# Minibinder design against a Butyrivibrio Hpt domain-containing protein

The target is an Hpt domain-containing protein from Butyrivibrio.

Target sequence: MTIDSLRAFGANVDEGLERCMGMEDFYIEMIELGISDERFEDLGTCLQEENLDGAFEAVHALKGVIGNLSLTPLYETINELTEHLRSRDKMDYKPLYDKLISQRKAIQDLG

Starting binder sequence: ESLEELKKKERQADDLWDLYSSLVHGHEPRVIKAVRRKSKDDGDDDDVDELEEEVREYFDKKFSRVEKRIDRLLDELDDEMEELQ

Co-folded model of the target and the binder:
């Protein structure tokens, strides 16, 4: 995982590095920690169980983590999930969840 | 270096510390769980407690280095701000 590969993925690395005060190794380490967050799996479990309250709590927490890391593609997917779950919409969440997991895997495969 | 610029840098360092702390407190238990599962798959249960302790020490050292780096930045900013006031 490099700054160049993160930029090619679509991360706003200039914003992320500025937030990390220019420390590239620190920014990369925080990304690795953030994408390993257990709430990615908790969200999936909650959605499969139709527990929309739990799903909202998980995705809302992920929104904070991912937004602070400037991982724009993940953030956009998470934000879409967050707004549907805020309203407790009764819909098929699997396409959005699968997209989110695929995006996370794409970042994991950079490393 | 204006007082406003130093206050902005101090806010940046505080925000970075909050983010780092949030990530650290959530991550270590997940790594320990993965190590326990891999050790059982390899059939080496006798060393599981040693591996867990090594992972805890690894995270403690890694996060202590980052904590010291951020604390140093905050202390330097506080000193510079005191000199301006």
């Amino acid at each position: 995982m490099t700054i160049d590969s993160l930029r090619a993925f679509g991360a706003n690395v200039d914003e992320g590095l500025e937030r990390c005060m220019g420390m590239e190794d620190f920014y990369i380490e925080m990304i690795e920690l953030g994408i390993s967050d257990e709430r990615f799996e908790d969200l999936g479990t909650c959605l499969q169980e139709e527990n929309l309250d739990g799903a909202f709590e998980a995705v809302h927490a992920l929104k904070g983590v991912i937004g602070n890391l400037s991982l724009t593609p993940l953030y956009e997917t998470i934000n879409e999930l967050t707004e549907h779950l805020r309203s407790r919409d009764k819909m098929d969440y699997k396409p959005l969840y699968d997209k989110l997991i695929s995006q996370r895997k794409a970042i994991q495969d950079l490393g | 270096e204006s007082l406003e610029e130093l206050k902005k840098k101090e806010r940046q360092a505080d925000d970075l510390w909050d983010l780092y702390s949030s990530l650290v407190h959530g991550h270590e238990p997940r790594v320990i769980k993965a190590v326990r599962r891999k050790s059982k798959d390899d059939g080496d249960d006798d060393d599981v407690d040693e591996l867990e302790e090594e992972v805890r020490e690894y995270f403690d050292k890694k996060f202590s280095r980052v904590e010291k780096r951020i604390d140093r930045l905050l202390d330097e900013l506080d000193d510079e701000m005191e000199e301006l006031q």

Every structure and every effect on binding described here is predicted by computation, not measured.

## Binder helix 1 and the target's acidic residues

Design 1 makes the swaps L16Y, L19F and H27K in the starting binder, and the predicted effect is negative. In the starting binder, which serves as the reference until a design improves on it, L16 rests against target C20, F26 and M30, L19 against target M30 and N68, and H27 against target L33. The variant cannot be placed reliably on the target. The larger rings may crowd the surface around target M30, but no single swap can be blamed.

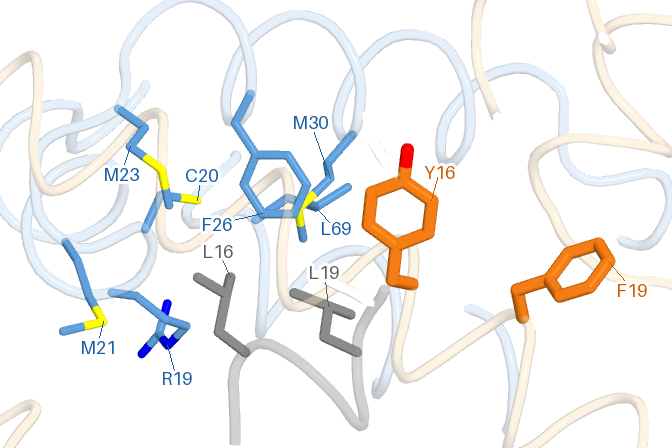
Binder swaps L16Y and L19F, overlaid on the earlier pose near target C20, F26, M30 and L69, with old side chains gray, new ones orange and target residues blue. Each close-up shows one of several predicted models, with close polar atoms joined by dashes; the description keeps to bonds found in a majority of the models.

Design 2, G26E, is expected to be a stronger binder than the reference. Binder G26, on helix 1, has no lasting contact, and the glutamate replacing it lies near the like charge of target D37. The contacts do not explain the gain, though glutamate generally supports a helix better than glycine. This design becomes the reference.

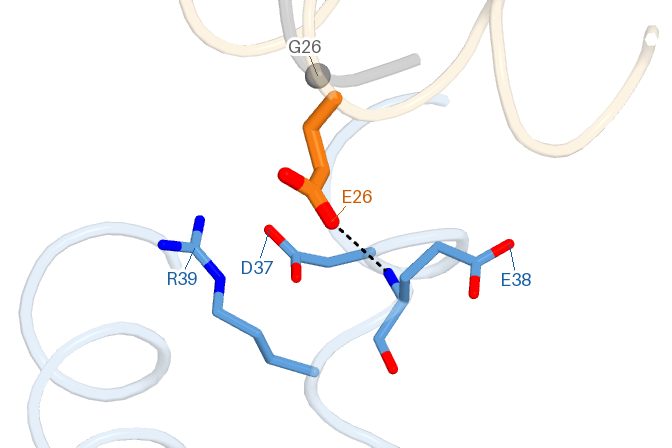
Binder swap G26E beside target D37, E38 and R39.

Design 3 combines E26N with V66K and is expected to enhance affinity greatly. Neutral N26 donates a hydrogen bond to target D37, replacing a likely repulsion. On helix 2, K66 keeps valine's contact with target F26, lies along target E29 and forms salt bridges with target D25 and E29. Lysine seems well suited to this spot, offering a hydrocarbon stem to the ring and a positive tip to the acids. Binder Y20 also gains contact with target M30, and binder I70 with target F26. Both swaps carry into the new reference.

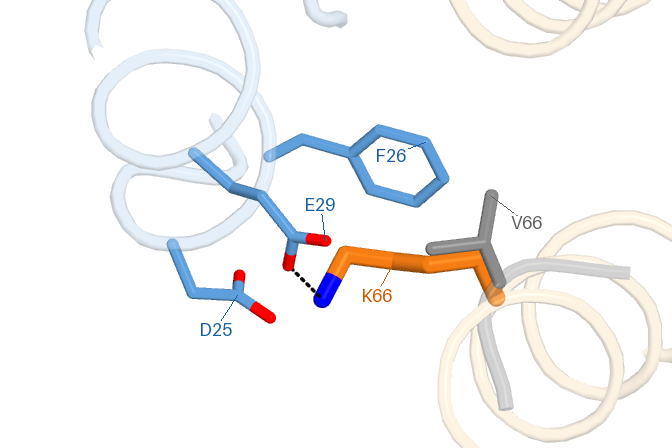
Binder swap V66K with target D25, F26 and E29.

## The charged rim

Design 4, with R30S and I70L, is expected to be a weaker binder. On helix 1, R30 forms salt bridges with target E38 and D42, although it also lies against positive target R39. Serine keeps only a contact with E38, which now pairs with binder K33. On helix 2, either residue at position 70 touches target F26. Losing the arginine's bridges may be the cost, but the altered shape at 70 could also matter. Neither swap is kept.

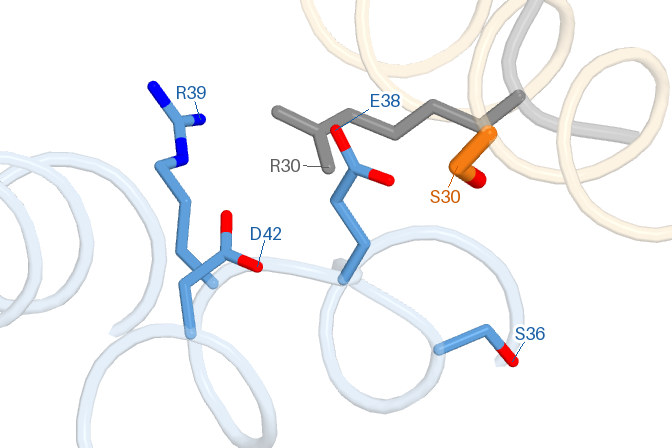
Binder swap R30S near target S36, E38, R39 and D42.

Design 5 carries K62R alone, and the predicted effect is neutral. Binder K62, on helix 2, already pairs with target E29. Arginine lies against that residue and bridges to both it and target E32. The added bridge brings no clear benefit, perhaps because water competes for charges at the rim, and the reference keeps lysine.

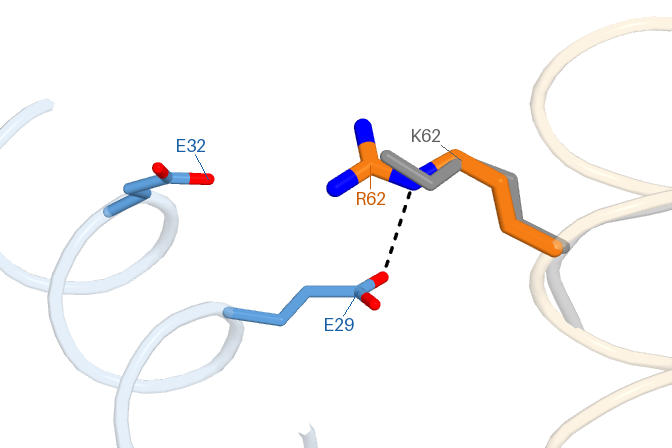
Binder swap K62R facing target E29 and E32.

In design 6, N26E is expected to reduce affinity sharply. The swap removes the amide that hydrogen-bonds to target D37 and returns a negative charge to its vicinity, and no dependable binding mode emerges. As the only change, it shows that this reference strongly prefers N26, which is retained.

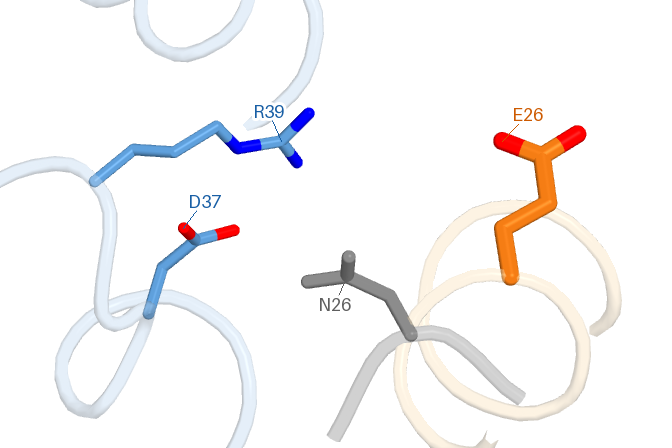
Binder swap N26E with target D37 and R39.

Design 7 pairs N26E with L74V, and the predicted effect is strongly negative. Binder L74, on helix 2, has no persistent contact with the target, and the variant's placement is again uncertain. Losing the hydrogen bond donor for target D37 probably suffices to explain the result. Both swaps are dropped.

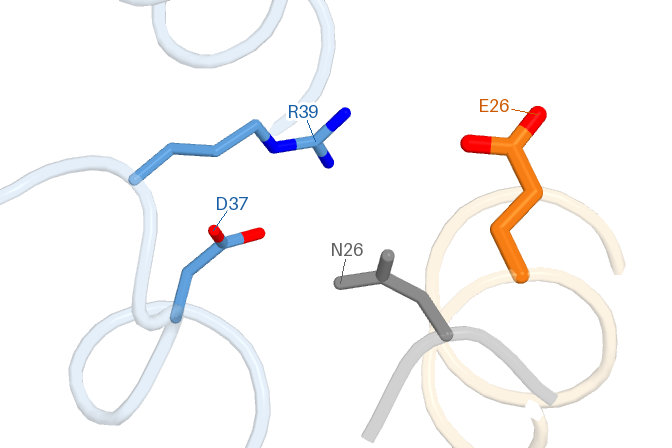
The N26E swap of design 7, shown with target D37 and R39.

Design 8 brings in N26H, R30Y and K66M, and affinity is expected to stay about the same. H26 gives up the bond to target D37 but touches and hydrogen-bonds to target E38 and R39. Y30 still meets target E38, and M66 still meets target F26 and E29, but neither can form its predecessor's salt bridges. Elsewhere, binder Q12 bonds to the backbone of target R19, and binder L23 reaches target V65. The gains and losses may cancel, and the reference stands.

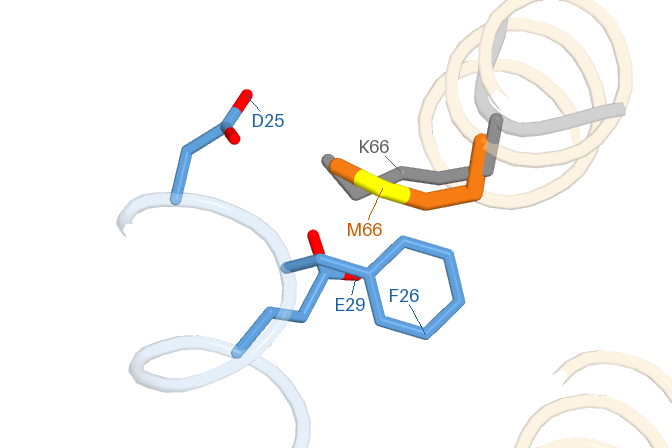
Binder swap K66M beside target D25, F26 and E29.

## The hydrophobic patch around target F26 and M30

Design 9, L16E, is expected to be a much weaker binder. Binder L16 nestles among target C20, F26 and M30, and with glutamate there the model finds no convincing complex. The likely reason is that a carboxylate would have to shed water in a nonpolar site with no compensating partner. Leucine stays.

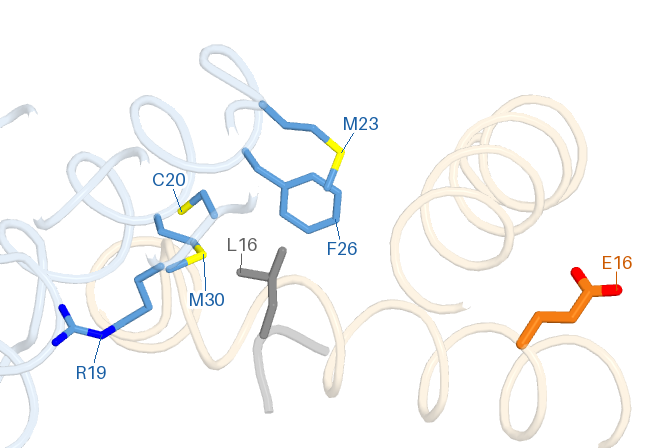
Binder swap L16E, overlaid on the earlier pose among target C20, M23, F26 and M30.

For design 10, with L19W, H27L and R69W, the predicted effect is large and negative. W19 adds target L69 to leucine's contacts with target M30 and N68. L27 keeps histidine's contact with target S36 but loses target L33. On helix 2, W69 spreads over target M23, D25 and F26, giving up arginine's salt bridge to D25.

Unchanged binder residues suffer too: L16 loses target M30, N26 its bond to target D37, and K66 its bridge to target D25. The bulky tryptophans may make their own contacts at the price of shifting the whole binder. None of the swaps is kept.

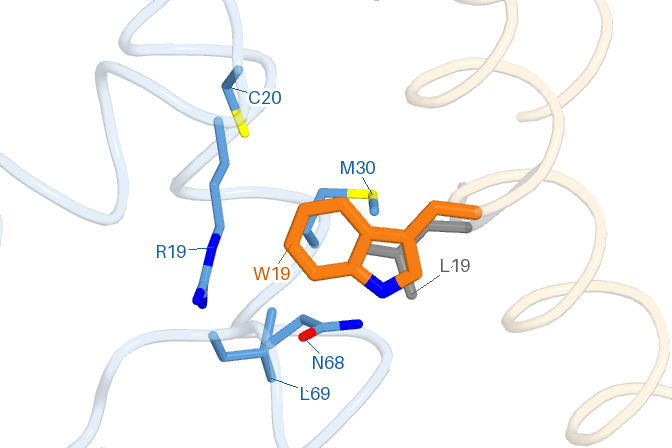
Binder swap L19W near target M30, N68 and L69.

The swaps in design 11, L16I, Y20Q and R69L, are expected to reduce affinity substantially. In the reference, binder Y20 lies across target F26, E29, M30 and L33 and hydrogen-bonds to E29. Glutamine lacks that broad ring, isoleucine reshapes position 16, and leucine at 69 cannot pair with target D25. With no trustworthy model of the complex, these costs cannot be separated, and the design is set aside.

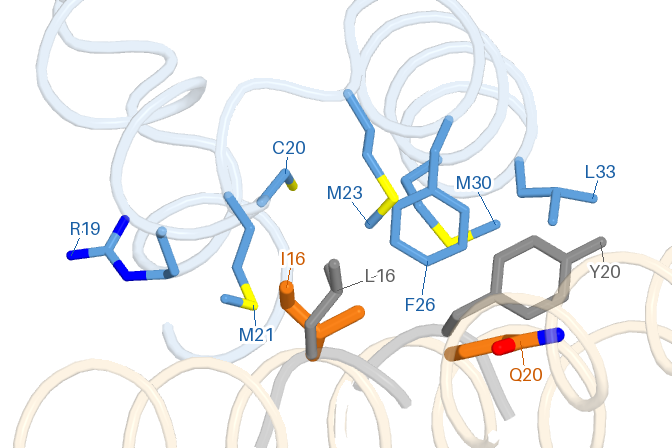
Binder swaps L16I and Y20Q with target C20, F26, M30 and L33.

Design 12, carrying Q12H and L23F on helix 1, is expected to be a far weaker binder. Q12 touches target M21 and hydrogen-bonds to the backbone of target E18, while L23 fits against target M30 and L33. The variant has no well-defined position on the target. Phenylalanine may be too large, or histidine may miss the backbone bond. The reference is unchanged.

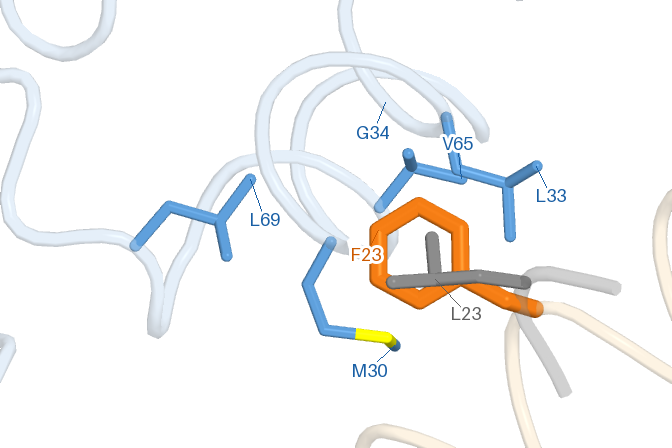
Binder swap L23F among target M30, L33, G34, V65 and L69.

Design 13 introduces L16R, Y20E and K66R, with a strongly negative predicted effect. Its bound arrangement is unresolved. Arginine preserves the charge that binder K66 offers target D25 and E29, so suspicion falls mainly on positions 16 and 20, where charges replace side chains that cover target F26 and M30. These swaps are discarded.

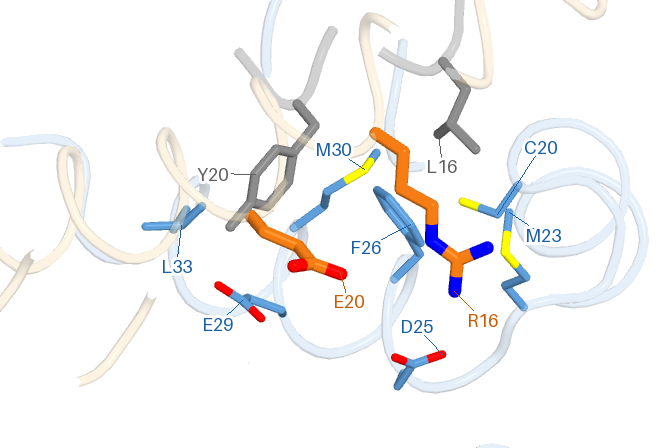
Binder swaps L16R and Y20E, overlaid on the earlier pose near target C20, F26, E29, M30 and L33.

## The flanks of the hydrophobic patch

In design 14, Q12V, A13M and R30H together are expected to reduce affinity greatly. Valine cannot make glutamine's side-chain bond to the backbone of target E18, methionine needs more room than alanine beside target M21, and histidine is unlikely to keep the bridges to target E38 and D42. Any of these could contribute, and the variant yields no reliable complex to inspect. The reference holds.

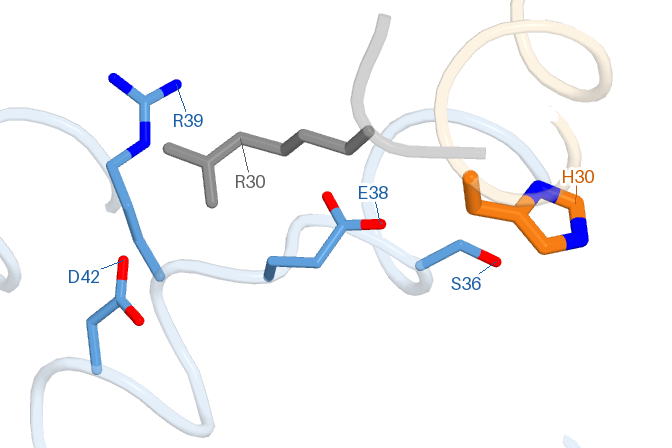
Binder swap R30H, overlaid on the earlier pose beside target S36, E38, R39 and D42.

Design 15 has L19F, R30S and E67K, and the predicted effect is positive. F19 retains target M30 and N68 and extends to the hydrophobic target residues V65 and L69. As in design 4, S30 only touches target E38, while binder K33 takes up a salt bridge with it. Position 67, on helix 2, has no consistent contact before or after. The wider reach of F19 is a plausible source of the gain, although the swap is not tested alone. All three swaps enter the reference.

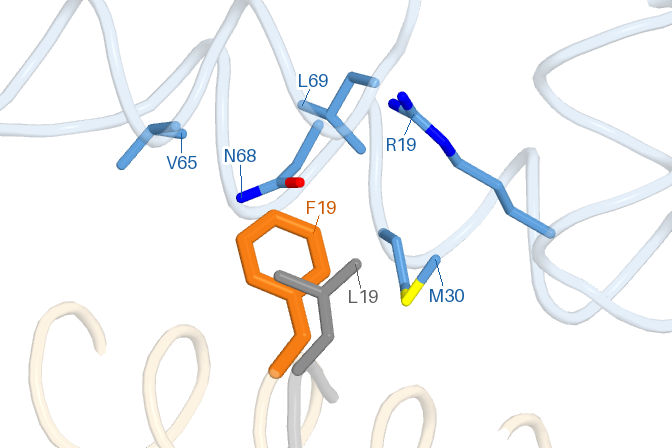
Binder swap L19F with target M30, V65, N68 and L69.

Design 16 adds H27K, K33R and R69V and is expected to enhance affinity. K27 stays against target L33 and gains hydrogen bonds to the side chain and backbone of target S36, a reach that suits a long, flexible donor. Binder R33 maintains the bridge to target E38, and binder L23 picks up target V65. V69 still touches target M23, but neither it nor binder K66 now pairs with target D25, so those bridges appear dispensable here.

This design becomes the reference. It contains both L19F and H27K, which points to L16Y as the likely problem in design 1, though the surrounding sequence differs.

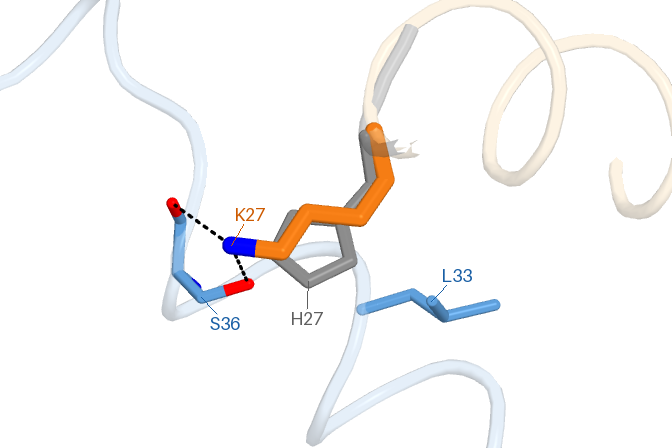
Binder swap H27K next to target L33 and S36.

Design 17 combines Y20F, N26E and V48A, and little change in affinity is expected. F20 still covers target F26, M30 and L33 but loses tyrosine's contact and hydrogen bond with target E29, suggesting that the ring matters more than the hydroxyl. E26 again sits near target D37, yet here it also leans on target R39 and forms a salt bridge with it. That may explain why glutamate is tolerated better than in designs 6 and 7. Position 48, on helix 2, makes no regular contact in either form. The swaps are not adopted.

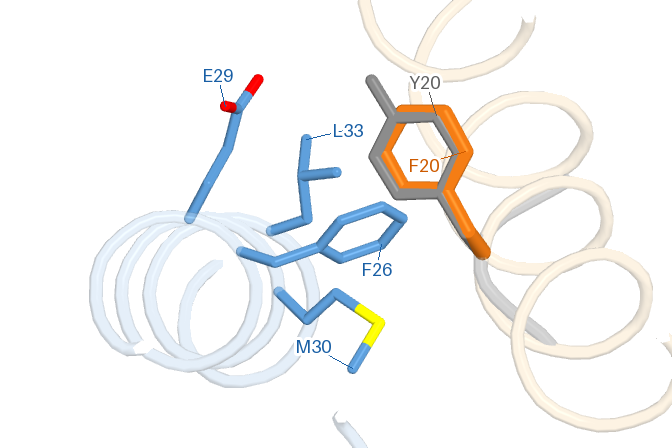
Binder swap Y20F over target F26, E29, M30 and L33.

## The whole interface

Design 16 is the best overall and is expected to be a much stronger binder than the starting sequence, with a confidently modelled interface. It carries L19F, G26N, H27K, R30S, K33R, V66K, E67K and R69V.

Final binder sequence: ESLEELKKKERQADDLWDFYSSLVHNKEPSVIRAVRRKSKDDGDDDDVDELEEEVREYFDKKFSRKKKVIDRLLDELDDEMEELQ

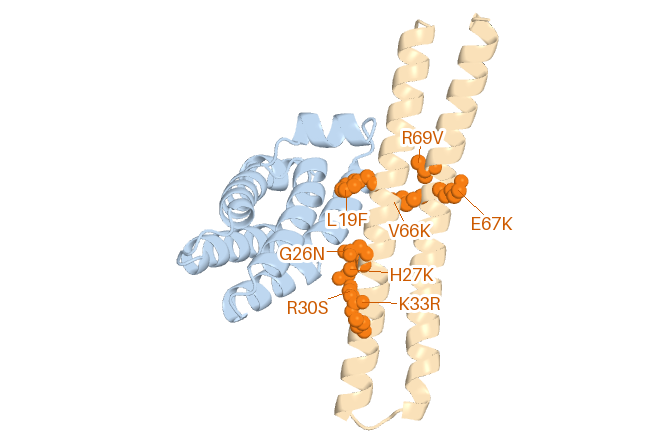
The final complex, with the target pale blue, the binder pale orange and side chains that differ from the start as orange spheres.

The predictions favor a hydrophobic face on binder helix 1, covering the target from C20 and F26 across M30 and L33 to V65 and L69. That face uses leucine at 16 and 23, phenylalanine at 19 and an aromatic ring at 20. On helix 2, V69, I70 and L73 extend it over target M23, F26 and M21, respectively.

Around this core, the favored designs offer hydrogen bond donors and positive charges: binder N26 for target D37, K27 for target S36, R33 for target E38, and K62 and K66 for target E29. Serine can serve at binder position 30, though it is not beneficial in every combination.

The predictions argue most directly against glutamate at binder position 16, and against glutamate in place of N26 unless something offsets target D37, as a bridge to target R39 may. Evidence from combined swaps also cautions against other replacements for L16, removing the ring at 20, changing Q12, and adding bulk as in A13M, L19W, L23F or R69W.